Scientist: The target is a bacterial tyrosine specific protein phosphatases domain-containing protein.

Its sequence is MSEKNYHALIKDRIFIGGADDVHDVMKNEKVDVIFDLRAEAPEEASDYNRIHSPIVDDEERQEEAIKKAINEVVNAYNEGKKIYFHCMGGSNRTGTVAVGTLLDLGQANTIDAAEEIAKSARPKINVKPEMKEALKNIYPNA

The starting minibinder is NEERRLEAEEAELQQGLASAKQRKQRAKARHRQQKRLARQSGSGSQSRQQHQQNAARYKRRARILKAMIAWYYDEIREIQAELREWRRQHQ

This is the structural model for those sequences.
């Protein structure tokens, strides 16, 4: 029995990980939608229910991309869907959206507390200072 | 293989560090430029207010990039330690 390399951010509802873990999460969990956060990934349709929500590495556009991805995840969650979201390695971009999702759903009151929750679920979560600044702009009371 | 993956991660981090340093220098130069333009604008003018707002924005950007550089140094140190450990174990 192989050990899984994706983790539950919200038990039975939201899973997070890397690009290499999509097959395993589809096999082991009945996810309804997969959000691909990689700006480097193609727009092309997939043979699974994939939404391309790219987080660009561009300081002028990054904040809006982060806000959009969080809103899409939160909307899917509120519709009752089981979700997987990922970037390439499941660390920075995945961590950023995870922190924002926890803040939006009221499961943490500060960015640091939300990141601590995300890290407890997936230890390699590590949000860059520039993306934490974007999160502070999106959630100014956090 | 694992070594190649770790080396690729380090290369990406080194590129990010270099980019952050260049972005910081540009932000500092733009901050100085906006301060000069504000001094050249009429007191209380709309142009001076805009230049002051831009200067504050560039100053904040430079502070964030300073933090980004420190973050990159820490990440690079960690990945280099992982490479050394992997190479030692597979010698």
């Amino acid at each position: 029995m192989s050990e899984k390399n994706y983790h539950a951010l919200i038990k039975d509802r939201i899973f997070i990980g890397g690009a290499d873990d999509v097959h395993d999460v589809m096999k082991n969990e009945k996810v309804d939608v997969i959000f691909d956060l990689r700006a480097e990934a193609p727009e092309e349709a997939s043979d699974y229910n994939r939404i391309h929500s790219p987080i660009v590495d561009d300081e002028e556009r990054q904040e809006e991309a982060i806000k959009k991805a969080i809103n899409e995840v939160v909307n899917a969650y509120n519709e009752g869907k089981k979700i997987y979201f990922h970037c390439m390695g499941g660390s920075n971009r995945t961590g950023t959206v995870a922190v924002g999702t926890l803040l939006d759903l009221g499961q943490a009151n500060t960015i640091d507390a939300a990141e601590e929750i995300a890290k407890s679920a997936r230890p390699k979560i590590n949000v860059k200072p520039e993306m934490k600044e974007a999160l502070k702009n999106i959630y100014p009371n956090a | 293989n694992e070594e190649r993956r770790l080396e690729a991660e380090e290369a990406e981090l080194q590129q990010g560090l270099a980019s952050a340093k260049q972005r910081k220098q540009r932000a500092k130069a733009r901050h100085r430029q906006q301060k000069r333009l504000a001094r050249q604008s009429g007191s209380g003018s709309q142009s001076r207010q805009q230049h002051q707002q831009n200067a504050a924005r560039y100053k904040r950007r430079a502070r964030i990039l300073k933090a980004m550089i420190a973050w990159y140094y820490d990440e690079i140190r960690e990945i280099q330690a992982e490479l050394r450990e992997w190479r030692r174990q597979h010698q």

All structures and binding effects here are computed predictions, not measurements.

What does the first mutation, Arg23Lys, do? Arg23, in the binder's first helix, forms salt bridges with target Glu59 and Glu130.

Colleague: Predicted affinity is lower. Lysine keeps the charge but makes no lasting contact with the target. Arginine's longer reach and broad guanidinium group probably let it span both carboxylates.

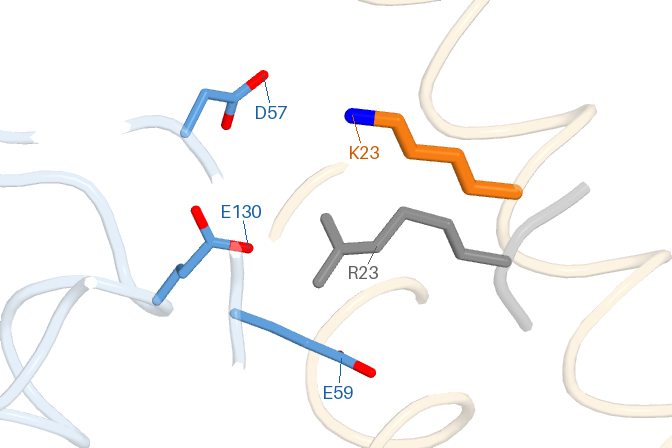
Arg23Lys near target Asp57, Glu59 and Glu130, with the old side chain gray, the new one orange and target residues blue. Only one of the repeated predictions is pictured each time, with dashes for its possible hydrogen bonds; the text counts only contacts that most of the models share.

Scientist: What about Arg61Met/Ala67Ser, in the second helix? Arg61 lies against target Glu59 and pairs with both it and Glu60, while Ala67 rests on target Pro129.

Colleague: The pair ranks worse than the baseline. Met61 only grazes Glu59, and Ser67 still meets Pro129. Removing a positive charge from that acidic loop is the likelier cause, though the two mutations aren't separated.

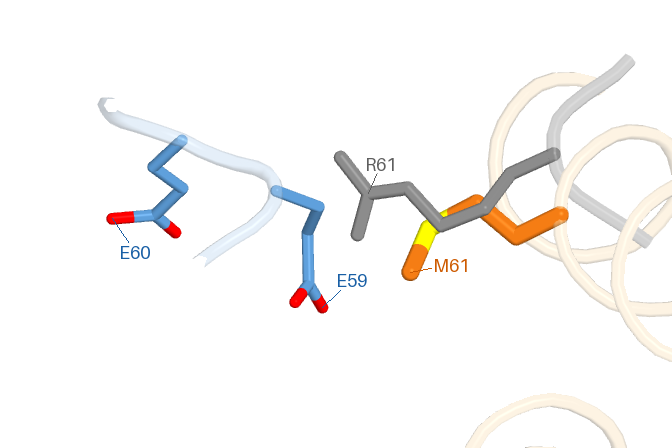
Arg61Met beside target Glu59 and Glu60.

Scientist: And Trp86Tyr? Trp86 sits late in the second helix, without a stable target contact.

Colleague: It scores level with the baseline. Tyrosine stays clear of the target too. Binder Arg61 loses its packing against target Glu59, at no apparent cost.

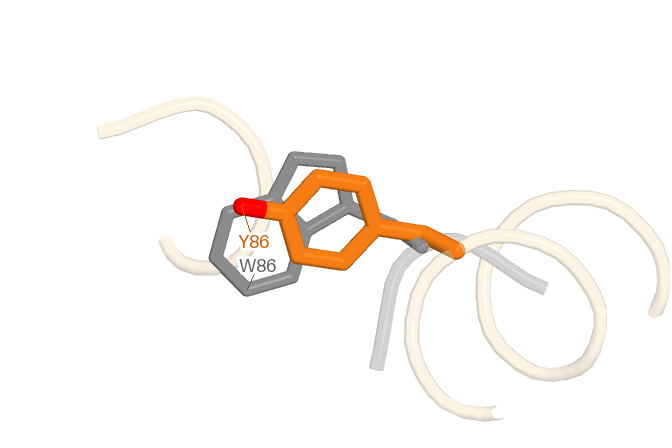
Trp86Tyr, with no target residue close enough to draw.

Scientist: Next is Met68Asn. In the second helix, Met68 nestles against target Lys128, Pro129 and Glu130.

Colleague: This is predicted to improve binding, and it becomes the baseline. Asn68 still touches Lys128 and hydrogen-bonds to both the backbone and side chain of Glu130. A small amide may suit these polar groups better than methionine does. The binder's first helix also gains salt bridges, from Glu9 to target Lys124 and from Glu12 to target Arg93, although Glu12 now approaches the like charge of target Glu40.

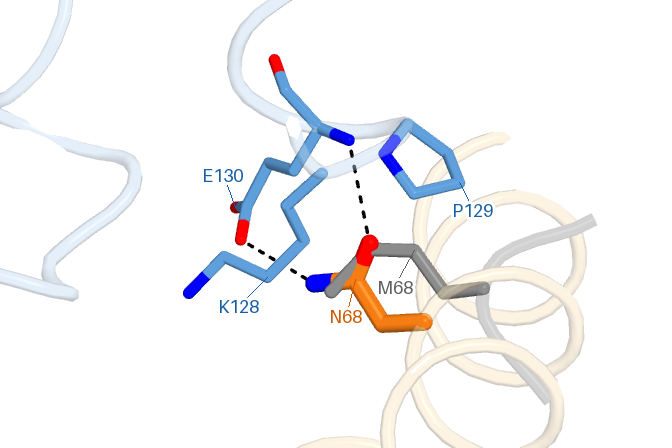
Met68Asn with target Lys128, Pro129 and Glu130.

Scientist: Further along the second helix, Tyr72 leans on target Lys128 and hydrogen-bonds to it, and Glu75 hydrogen-bonds to target Asn126. How does Tyr72Ile/Glu75Phe fare?

Colleague: Predicted affinity is far lower. Neither new residue holds on to the target, and binder Glu12 moves away from target Arg93 and Glu40. Two hydrophobic side chains probably fit this polar loop poorly, but I can't divide the blame between them.

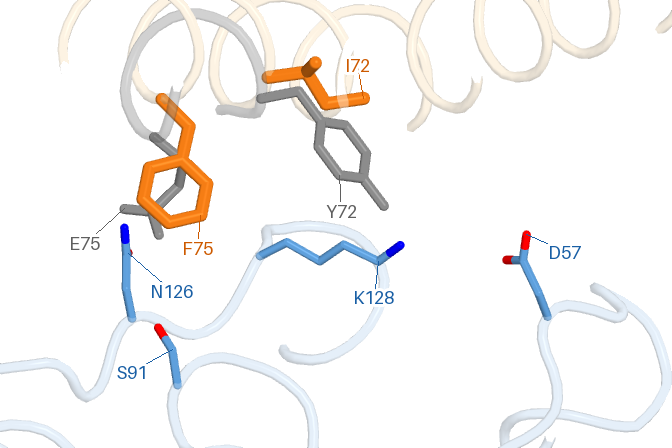
Tyr72Ile/Glu75Phe near target Asp57, Ser91, Asn126 and Lys128.

Scientist: What happens with Arg23Ser, at the arginine that bridges target Glu59 and Glu130?

Colleague: It ranks far worse. Ser23 merely brushes target Asp58. Binder Arg61 trades its salt bridge with target Glu59 for one with Glu130 and settles against Glu60. Binder Asn68 gains a hydrogen bond to Asp58, while Glu12 loses target Arg93. Together with the lysine result, this suggests the acidic cluster needs arginine's shape as well as its charge.

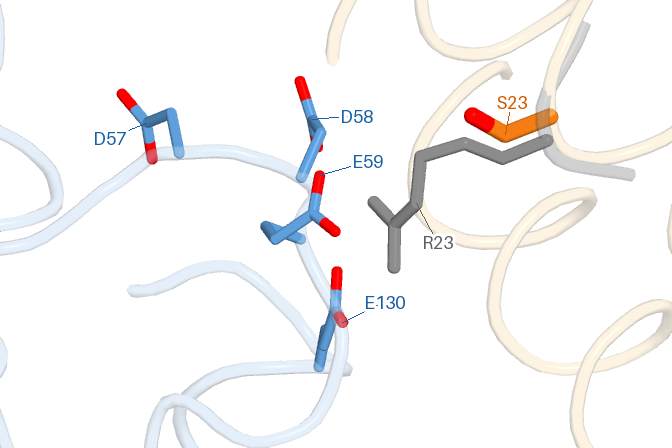
Arg23Ser among target Asp57, Asp58, Glu59 and Glu130.

Scientist: One helical turn earlier, Ser19 has no regular partner on the target. What does Ser19Lys do?

Colleague: Predicted affinity is essentially unchanged, so Ser19 stays. The lysine reaches target Asp57, lying against it and hydrogen-bonding to its backbone. Perhaps the cost of ordering a flexible side chain offsets those contacts.

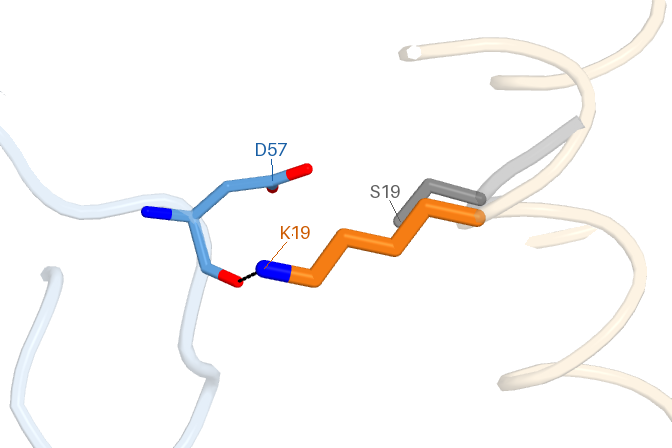
Ser19Lys next to target Asp57.

Scientist: Then comes Arg5Ser/Leu65Met. Arg5, early in the first helix, is near the like charge of target Lys124. Leu65, in the second, just skims target Glu130.

Colleague: This step ranks about the same, and neither mutation is kept. Ser5 is out of contact, Met65 sits more snugly against Glu130, and binder Glu12 loses its salt bridge to target Arg93. These changes may be minor, or they may cancel.

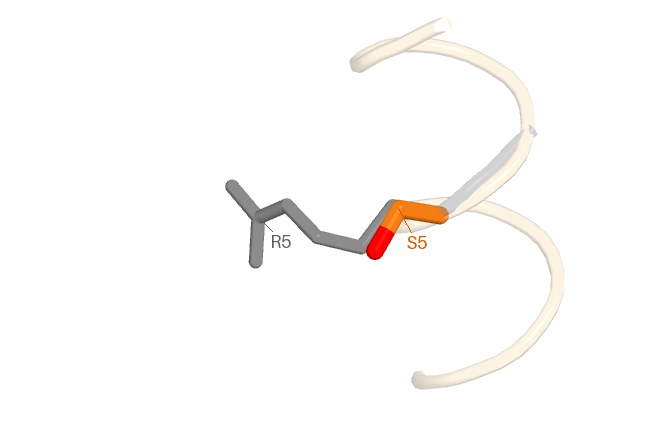
Arg5Ser, with the old binder laid onto the new pose and no target residue close enough to draw.

Scientist: How about Tyr72His, replacing the ring that touches and hydrogen-bonds to target Lys128?

Colleague: It scores on a par with the baseline, which keeps tyrosine. Histidine makes only glancing contact with Lys128, so that hydrogen bond seems dispensable, at least when a polar ring remains.

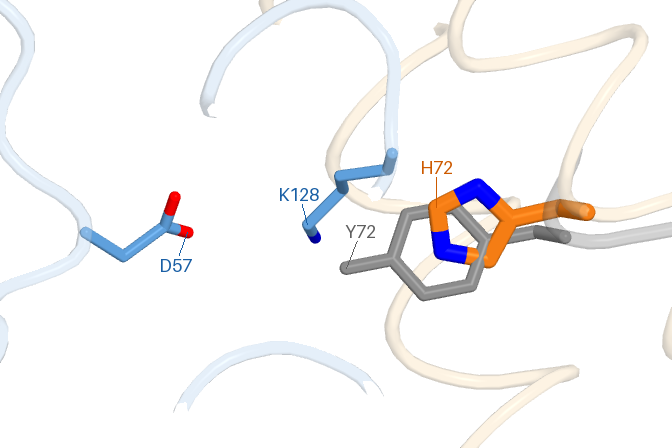
Tyr72His near target Asp57 and Lys128.

Scientist: And Arg5Ile/Glu75Ala? That removes the charge near target Lys124 and the side chain that hydrogen-bonds to target Asn126.

Colleague: Predicted binding holds steady, and the baseline stands. Ile5 lightly touches target Asp20, Ala75 contacts nothing consistently, and binder Trp71 gains packing with target Val127. So Glu75's hydrogen bond also looks expendable, unless the other changes compensate. The large drop with Tyr72Ile/Glu75Phe may reflect those particular replacements, or the loss of both polar groups at once.

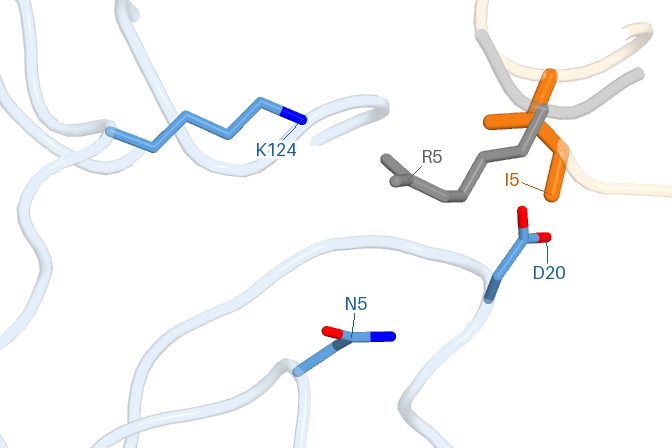
Arg5Ile near target Asn5, Asp20 and Lys124.

Scientist: Glu9, in the first helix, pairs with target Lys124. What does Glu9Asp do?

Colleague: The ranking hardly moves, so Glu9 remains. Aspartate keeps the salt bridge, probably because the flexible lysine can accommodate a shorter partner.

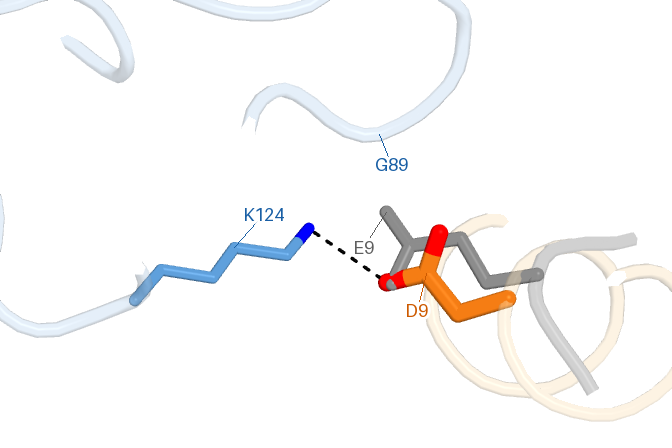
Glu9Asp with target Gly89 and Lys124.

Scientist: What about Arg39Gln? That first-helix arginine makes no persistent target contact.

Colleague: It neither improves nor impairs predicted binding, and it isn't adopted. Glutamine is also away from the interface, where this charge appears to matter little.

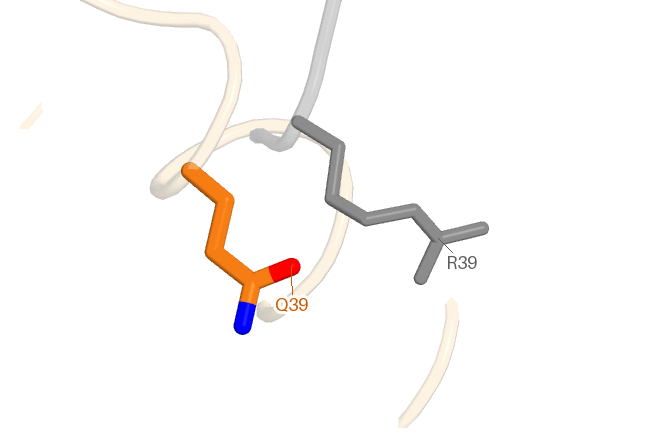
Arg39Gln, with no target residue within drawing range.

Scientist: Now Glu75Asp, which shortens the side chain that hydrogen-bonds to target Asn126.

Colleague: That scores below the baseline. Aspartate still bonds to Asn126, so the contacts don't explain the loss, especially as alanine was tolerated alongside Arg5Ile. Aspartate's low helix propensity could contribute, but that is a guess.

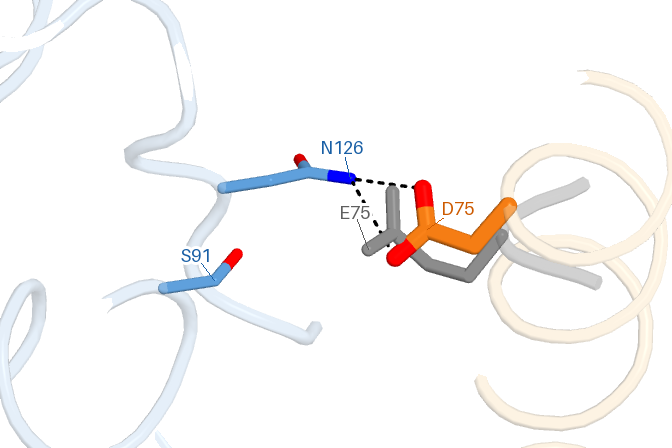
Glu75Asp beside target Ser91 and Asn126.

Scientist: How does Glu12Tyr/Lys59Arg do? Glu12 pairs with target Arg93 but is close to target Glu40. Binder Lys59, in the second helix, has no settled contact.

Colleague: Predicted affinity is higher, and both mutations enter the baseline. Tyr12 lies against target Met88 and Arg93 and hydrogen-bonds to the arginine. Its neutral ring plausibly adds packing while relieving repulsion from Glu40. Binder Arg59 stays off the target, which points toward the tyrosine, but neither mutation is tested alone.

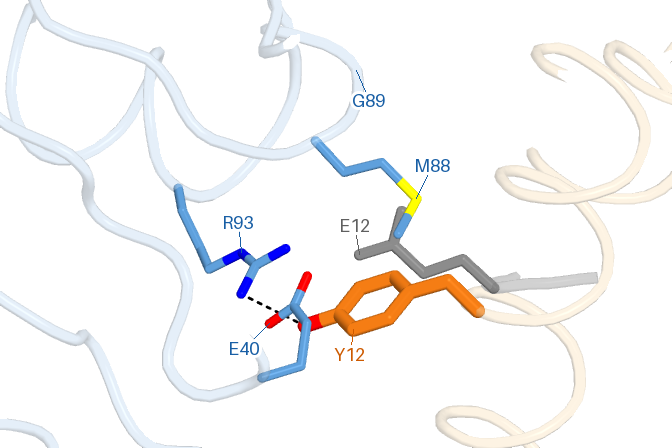
Glu12Tyr among target Glu40, Met88, Gly89 and Arg93.

Scientist: And Ala67Leu, where the alanine rests on target Pro129?

Colleague: It ranks alongside the baseline, so alanine stays. Leucine meets the same proline and finds no new partner, which suggests the extra bulk has little to bury itself against.

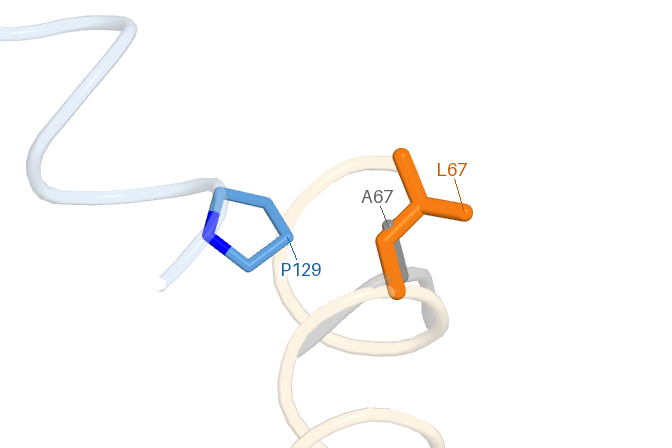
Ala67Leu against target Pro129.

Scientist: In this baseline, Arg5 touches target Asp20 and is still near target Lys124. What does Arg5Pro do?

Colleague: Predicted affinity is about the same, and the mutation isn't kept. Proline retains the Asp20 contact, while binder Trp71 gains packing with target Val127 and loses its hydrogen bond to Asn126. So near the start of the helix, proline probably disturbs little.

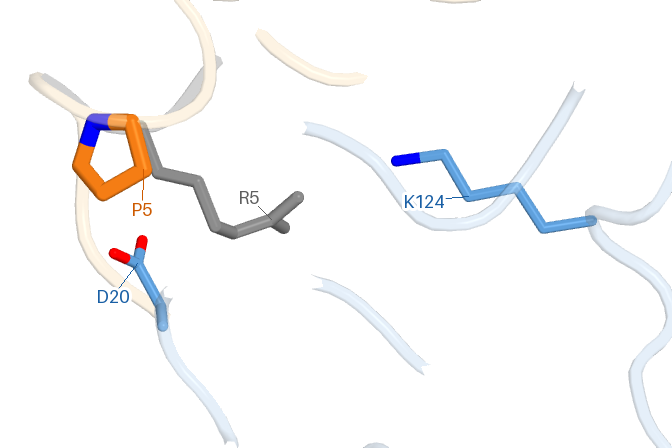
Arg5Pro near target Asp20 and Lys124.

Scientist: Which design comes out best overall?

Colleague: The one carrying Glu12Tyr/Lys59Arg/Met68Asn. It ranks far better than the start, and its modelled interface is confident.

Its sequence is NEERRLEAEEAYLQQGLASAKQRKQRAKARHRQQKRLARQSGSGSQSRQQHQQNAARYRRRARILKANIAWYYDEIREIQAELREWRRQHQ

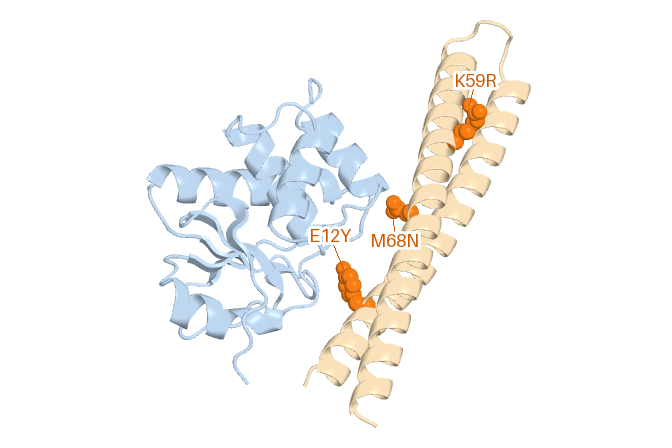
The final complex, with the target pale blue, the binder pale orange and side chains that differ from the start as orange spheres.

Scientist: So what does this target want from a binder?

Colleague: The predictions favor arginines facing its acidic residues. In the final model, binder Arg23 pairs with target Asp57, Glu59 and Glu130, Arg61 with Glu59 and Glu60, and Arg60 with Glu133. Arg23 has the clearest support, while Arg60 is untested.

Along target Asn126 to Glu133, they favor a mix of packing and hydrogen bonds. Binder Asn68 supplies a small amide for Glu130, in preference to methionine. Binder Ile64 covers Glu130 and Glu133, and Trp71 covers Asn92, Asn126, Lys128 and Pro129, though neither is varied. Alanine is enough at binder position 67, and tyrosine or histidine serves at 72.

On the first helix, they favor an acid at position 9 for target Lys124, with either length tolerated, and probably tyrosine at 12 for target Met88 and Arg93. Binder positions 5, 19, 39 and 86 show little preference among the residues tried.

The changes to avoid are lysine or serine at 23, aspartate at 75, isoleucine at 72 combined with phenylalanine at 75, and probably loss of the positive charge at 61.